# Substitutions in a minibinder against a bacterial carboxymuconolactone decarboxylase family protein

Target, a bacterial carboxymuconolactone decarboxylase family protein: MIERTPGGATEPLNIFTTLARHPALVRRWLPFGTVMLTGELPPRDRELLILRTGWHCRSAYEWGQHARIGLAAGLTQDEIDRVPAGPTAPGWAPFDAALLRAADELHADGCVSDQTWTVLAGRYDERQLIEVPMLVGQYHMMAFTLNSLGIQREPGVPDLPSRDS

Starting minibinder: VKYEDLSPEEKEVVAEIRHNFIKGIARKAVKYAAEKGDYSREVYLEYFNMNLEVLRILSPASTDDEFLAILAEVLAE

Co-folded model of the target and the binder:
């Protein structure tokens, strides 16, 4: 059975059609946004940071899109489901736990602690280390925008997990 | 906001966004080819196809021909 819907999987994301309503702004943002999604961080690691940020900011849109992107980037569904439990949940490799701690610390304190930074610096080079707080900051900004503008998830995009899970 | 409700300029911006994400992947494909020591079309397309699921979300309906055209822009920089 051939059931490909030509328009469904090919439609632009609601965040982009909404940001396009401010052409001057989004054109200035776009080089930055592109670097954050295609930059020096391993895509899997990037998606851990983004999912934890979307969780903290209670953005169903950011969470749902990055649950899809995270699978494509090499996260398993079990790992995605574990993100809300945070870095102390069983099953995280030490480096993955450090990524989640970095997102937590940036959200709570505005700064990555020396202990967490040391773990990241054991693997990441200077460009990657710069990208970590910039990425988390960018996705806070996106979550604020998504939530404040009421940008709705496209059909089939996963919902934000409950806090009591 | 529905795409169909956008002005012609706003639709052009959506196309720019789509183009930029493909271009970001093309830049990484150049690095991938350098790491393999193989600059063939096949190796560039291998990297594009490794990223197709992400591109389906960010830059829907991306094709081999479109990627190769944008890759040519990158190589000319």
């Amino acid at each position: 059975m051939i059931e490909r819907t030509p328009g469904g999987a090919t439609e632009p994301l609601n965040i982009f059609t909404t940001l396009a309503r401010h052409p001057a702004l989004v054109r200035r943002w776009l080089p930055f946004g592109t670097v954050m999604l295609t930059g020096e961080l391993p895509p899997r690691d990037r998606e851990l940071l983004i999912l934890r940020t979307g969780w903290h900011c209670r953005s169903a849109y950011e969470w749902g899109q990055h649950a899809r992107i995270g699978l494509a980037a090499g996260l398993t569904q079990d790992e995605i489901d574990r993100v809300p439990a945070g870095p102390t949940a069983p099953g995280w490799a030490p480096f993955d736990a450090a990524l989640l701690r970095a997102a937590d610390e940036l959200h709570a304190d505005g700064c990555v602690s020396d202990q967490t930074w040391t773990v990241l610096a054991g693997r990441y080079d200077e460009r990657q280390l710069i990208e970590v707080p910039m990425l988390v900051g960018q996705y806070h900004m996106m979550a604020f925008t998504l939530n404040s503008l009421g940008i709705q998830r496209e059909p089939g995009v996963p919902d934000l997990p409950s806090r009591d899970s | 906001v529905k795409y169909e409700d956008l002005s012609p300029e706003e639709k052009e911006v959506v196309a720019e966004i789509r183009h930029n994400f493909i271009k970001g992947i093309a830049r990484k494909a150049v690095k991938y080819a350098a790491e393999k020591g193989d600059y063939s079309r096949e190796v560039y397309l291998e990297y594009f196809n490794m990223n197709l699921e992400v591109l389906r979300i960010l830059s829907p309906a991306s094709t081999d021909d479109e990627f190769l055209a944008i890759l040519a822009e990158v190589l000319a920089e």

All structures and effects on binding described here came from structure prediction, and none was measured in a laboratory.

## V1T and F21R

Introducing V1T and F21R gave far looser predicted binding than the starting design. Binder V1, at the N-terminus, had hydrogen-bonded through its backbone to target T17 and T18, while F21, in helix 1, had rested against target F16, T34 and L37. The mutant could not be placed reliably. A charge on that largely nonpolar patch was a plausible cause, although the two changes were not separated.

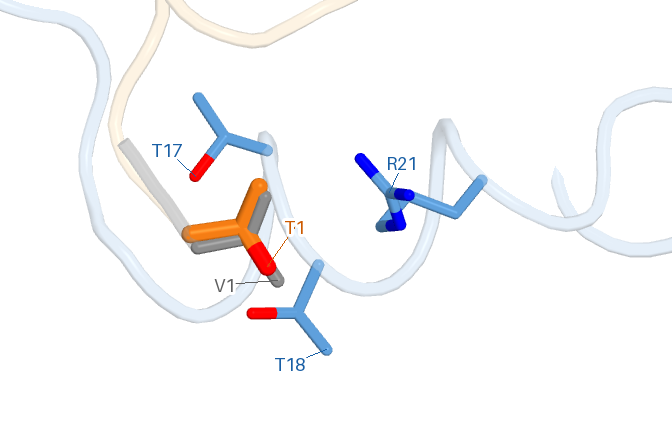
V1T beside target T17, T18 and R21, with the old side chain in gray, the new one in orange and target residues in blue. Only one of the repeated predictions is pictured each time, with dashes for its possible hydrogen bonds; only those that persist from model to model count as bonds in the text.

## E10L

When introduced into the starting design, E10L severely impaired predicted binding. Binder E10, in helix 1, had contacted target A20 and formed a salt bridge with target R21. Leucine cannot pair with a charge, and the model found no dependable arrangement for the complex, suggesting that this salt bridge helped anchor the helix.

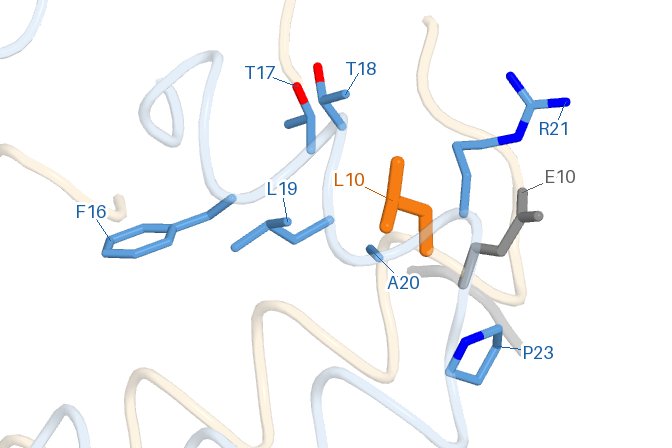
E10L laid onto the earlier design's pose, near target T17, A20 and R21.

## Y3Q and V54A

With Y3Q and V54A applied, predicted binding was reduced. Binder Y3, in the N-terminal loop, had lain against target P12 and T17, whereas glutamine kept only P12. In helix 2, V54 had fitted against target I69 and A72, which alanine scarcely reached. Both changes removed nonpolar surface, so either could have contributed.

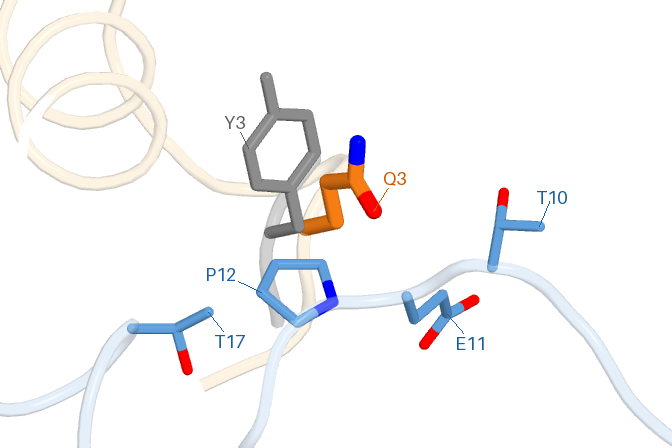
Y3Q with target P12 and T17.

## Y3P and I57E

Introducing Y3P and I57E led to much looser predicted binding, with no trustworthy placement of the binder. Proline removed the ring that had covered target P12 and T17 and would also constrain the loop. Glutamate put a charge in helix 2 where I57 had nestled among target L13, R68 and I69. It might have paired with R68, but would be a poor partner for the two aliphatic residues. Which change mattered more remained unresolved.

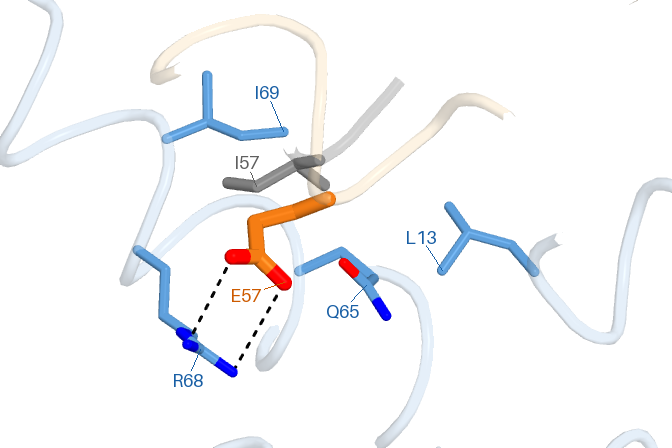
I57E with target L13, Q65, R68 and I69.

## N20S

When introduced into the starting design, N20S improved predicted binding. Binder N20, in helix 1, had contacted target L30. Serine preserved that contact and added a hydrogen bond to target T34, probably because its short side chain held a hydroxyl at a suitable distance. This mutant became the best design so far, and N20S was carried forward.

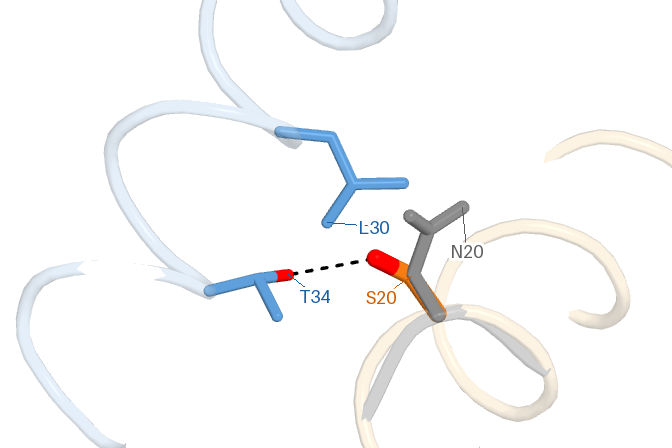
N20S with target L30 and T34.

## S59V and P60G

With S59V and P60G added to the N20S design, predicted binding was enhanced. Binder S59, at the end of helix 2, had made no consistent contact, and valine only grazed target F16. In the following loop, P60 had touched target T10, whereas glycine just brushed target A9.

Nearby, binder L58 gained target I69 and lost F16, I57 lost target L13, and R56 approached the similarly charged target R68. A more flexible loop may have let the helix end resettle, but these mixed contacts did not clearly explain the gain. Both changes were carried forward with N20S as the best design so far.

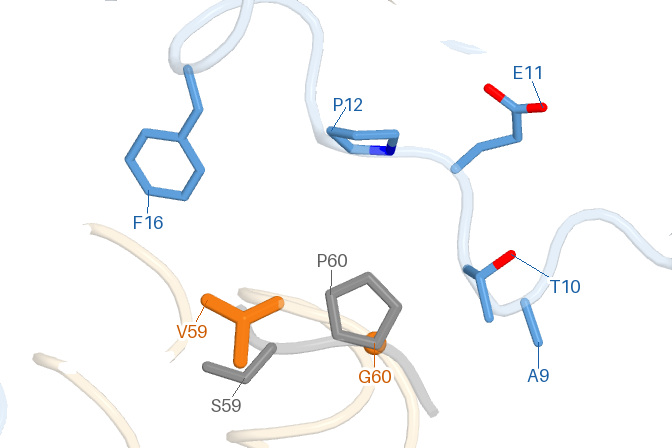
S59V and P60G with target A9, T10 and F16.

## E12R and L58E

Introducing E12R and L58E gave looser predicted binding than the best design so far. Binder E12, in helix 1, had been marginally in contact with target R27, and arginine found no lasting partner. L58 had spanned target L37 and I69, but glutamate retained only I69. The hydrogen bond from binder S20 to target T34 also disappeared. A carboxylate in this nonpolar site seemed the likelier liability, though it was not tested alone.

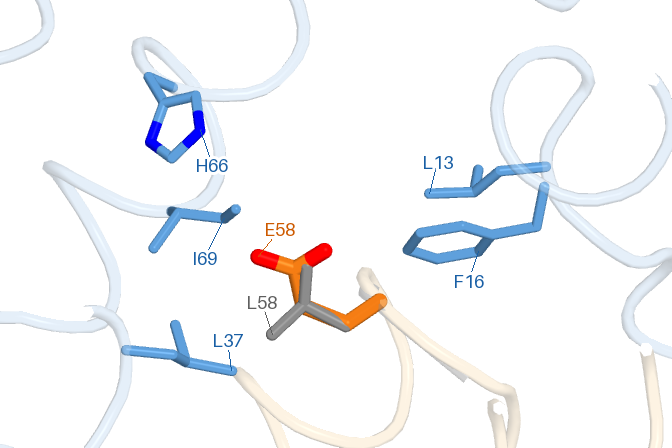
L58E with target F16, L37 and I69.

## K28R

When introduced into the best design so far, K28R had essentially no effect on predicted binding. Binder K28, in helix 1, had lain against target T38 and hydrogen-bonded to the backbone of target G39. Arginine still touched both residues but traded the hydrogen bond for a salt bridge to target E40. The exchange appeared roughly even, and lysine was retained.

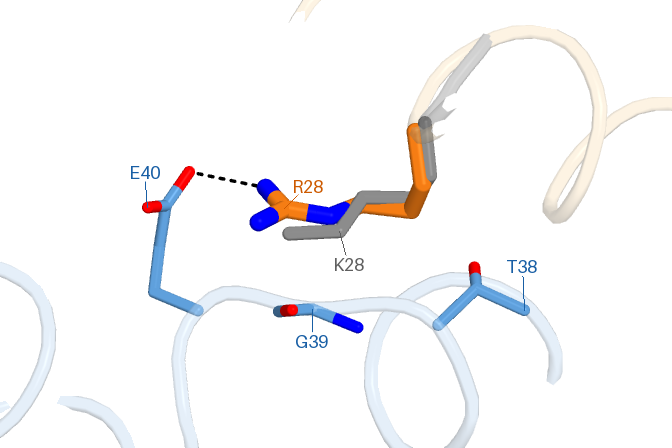
K28R with target T38, G39 and E40.

## Y3F and F21L

With Y3F and F21L applied, predicted binding was maintained. Phenylalanine at binder position 3 kept target P12 but lost T17. Leucine at position 21 reached target F16, T34 and L37 just as phenylalanine had, although binder L58 lost its contact with target L37. Position 21 therefore seemed to need a sizeable hydrophobic side chain, not necessarily a ring. Neither change was kept.

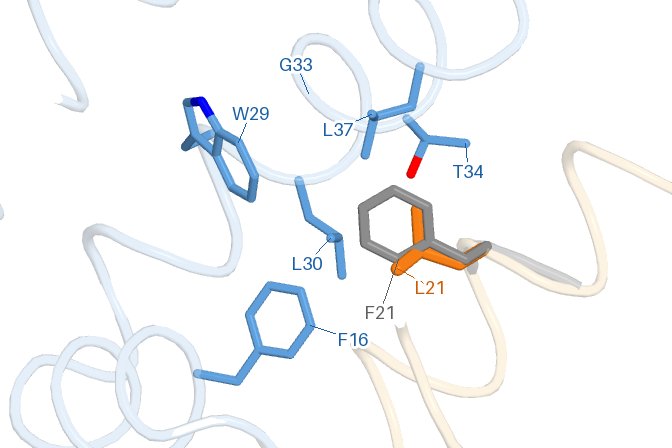
F21L with target F16, T34 and L37.

## E16R and I57T

Introducing E16R and I57T produced looser predicted binding than the best design so far. Binder E16, in helix 1, had formed a salt bridge with target R27. Arginine reached target L30 but set a positive charge beside R27. Threonine at position 57 still met target R68 and I69 with a smaller, more polar side chain, while binder V54 lost target I69. Repulsion and poorer nonpolar packing could both have contributed.

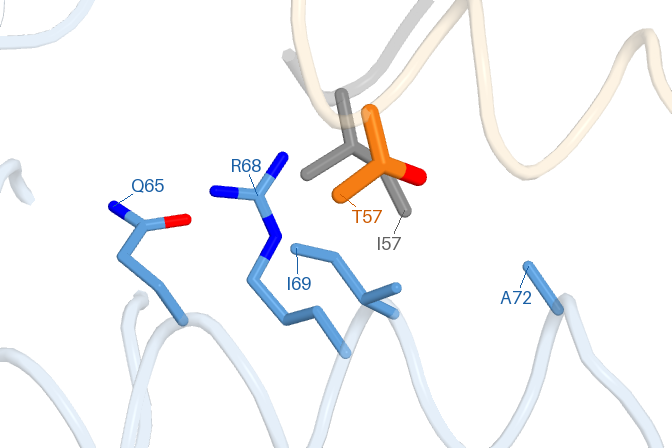
I57T with target R68, I69 and A72.

## E12Q

When introduced into the best design so far, E12Q left predicted binding about the same and was not kept. Glutamine, like glutamate, only skimmed target R27. The charge at binder position 12 thus appeared dispensable, perhaps because binder E9 and E16 already paired with that arginine.

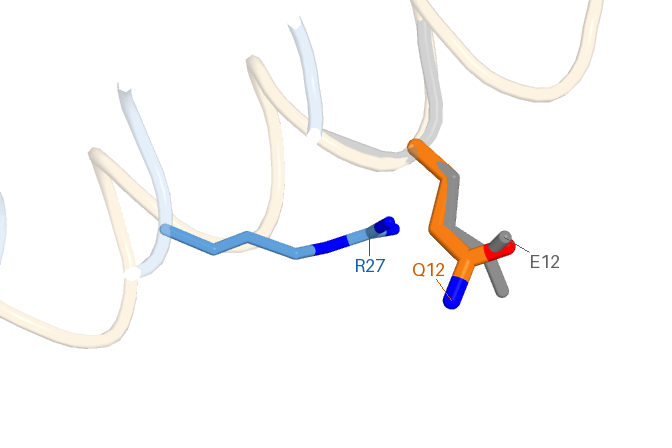
E12Q with target R27.

## Y3F and V13Y

With Y3F and V13Y applied, predicted binding was greatly reduced. Phenylalanine at binder position 3 preserved the contacts with target P12 and T17. In helix 1, V13 had sat against target A20 and P23, whereas tyrosine left A20 and met P23 and R27. Binder E9 lost both target P23 and its salt bridge to R27, and binder E10 lost target A20. Because Y3F had been tolerated alongside F21L, crowding by the bulky Y13 was the more likely explanation, although V13Y was not tested alone.

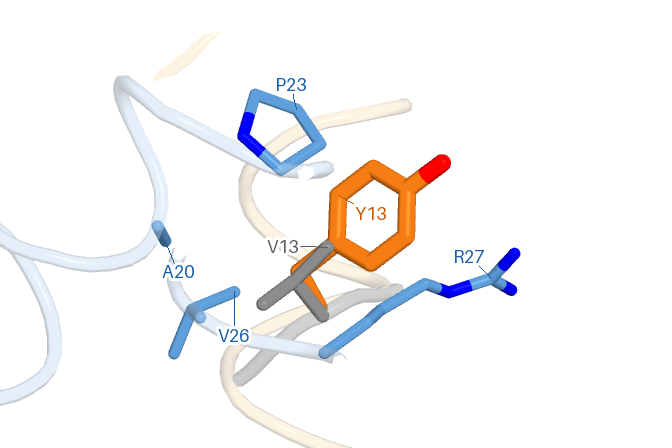
V13Y with target A20, P23 and R27.

## F21D

Introducing F21D resulted in far looser predicted binding than the best design so far. Aspartate hardly reached target F16, T34 and L37, against which the binder's ring had rested, and binder V54 and L58 both lost target I69. A short, charged side chain probably left the nonpolar patch unfilled and unsettled helix 2 as well. This agreed with the earlier mutants, in which leucine was tolerated here and arginine accompanied a large predicted loss.

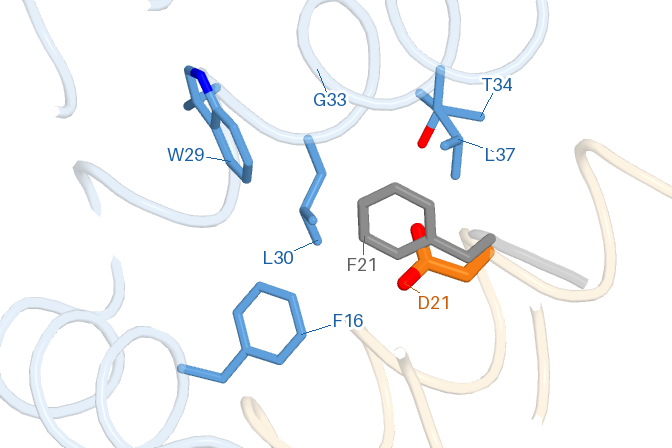
F21D with target F16, T34 and L37.

## E53K and L58E

When introduced into the best design so far, E53K and L58E impaired predicted binding. Binder E53, in helix 2, had leaned on target A72, which lysine touched only faintly. Glutamate at position 58 kept both target L37 and I69 this time, yet the bond from binder S20 to target T34 was again lost. The similar outcome of both L58E mutants suggested that charge suited this site poorly even when contact persisted, though the accompanying changes may have contributed.

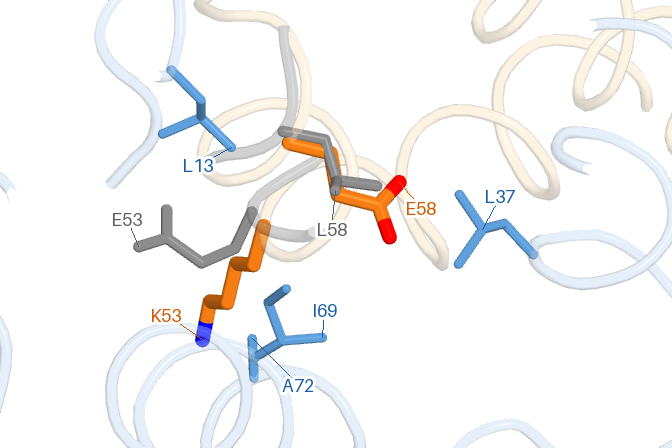
E53K and L58E with target L37, I69 and A72.

## R18H and K28R

With R18H and K28R applied, predicted binding was about the same as for the best design so far. Binder R18, in helix 1, had no regular partner, and histidine made only glancing contact with target I2. R28 again replaced the backbone hydrogen bond to target G39 with a salt bridge to target E40. As K28R alone had been neutral, R18H appeared to add little, and neither was kept.

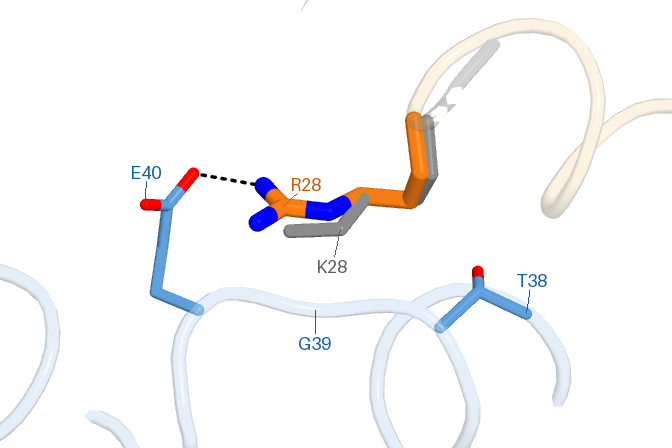
K28R with target T38, G39 and E40.

## Final design and target preferences

The best design overall carried N20S, S59V and P60G. Its interface was modelled with confidence, and its predicted binding was far better than that of the starting design.

Final minibinder: VKYEDLSPEEKEVVAEIRHSFIKGIARKAVKYAAEKGDYSREVYLEYFNMNLEVLRILVGASTDDEFLAILAEVLAE

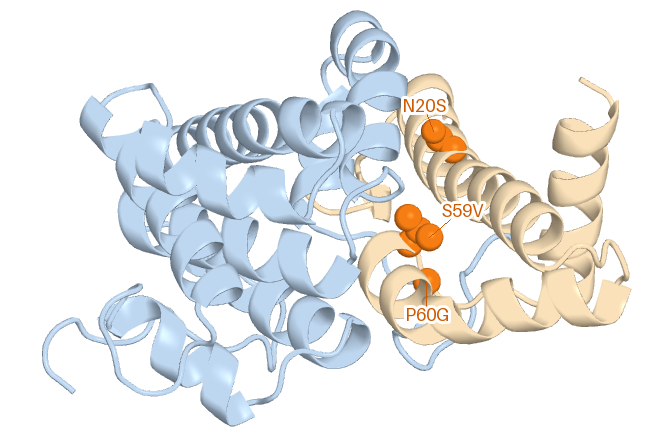
The final complex, with the target in pale blue, the binder in pale orange and side chains that differ from the start as orange spheres.

The predictions favored a hydrophobic center, with phenylalanine or leucine at binder position 21 against target F16, T34 and L37, flanked by binder I17 and I25. Beside it, serine at position 20 was preferred to asparagine and hydrogen-bonded to target T34. Evidence from paired changes supported aliphatic residues at binder positions 54, 57 and 58 around target I69, a compact residue at 13 against target A20 and P23, and an aromatic ring at 3 over target P12. Valine and glycine at 59 and 60 were favored as a pair, for unclear reasons.

Around this center, the predictions favored acidic residues facing the target's arginines, most clearly binder E10 with target R21 and, less directly, binder E9 and E16 with target R27. Lysine or arginine served at binder position 28 near target G39 and E40, and positions 12 and 18 appeared permissive. The features to avoid, by these predictions, were charge at binder position 21, loss of the acid at 10 and, with less certainty, charge at 57 or 58, a basic residue at 16 and bulk at 13.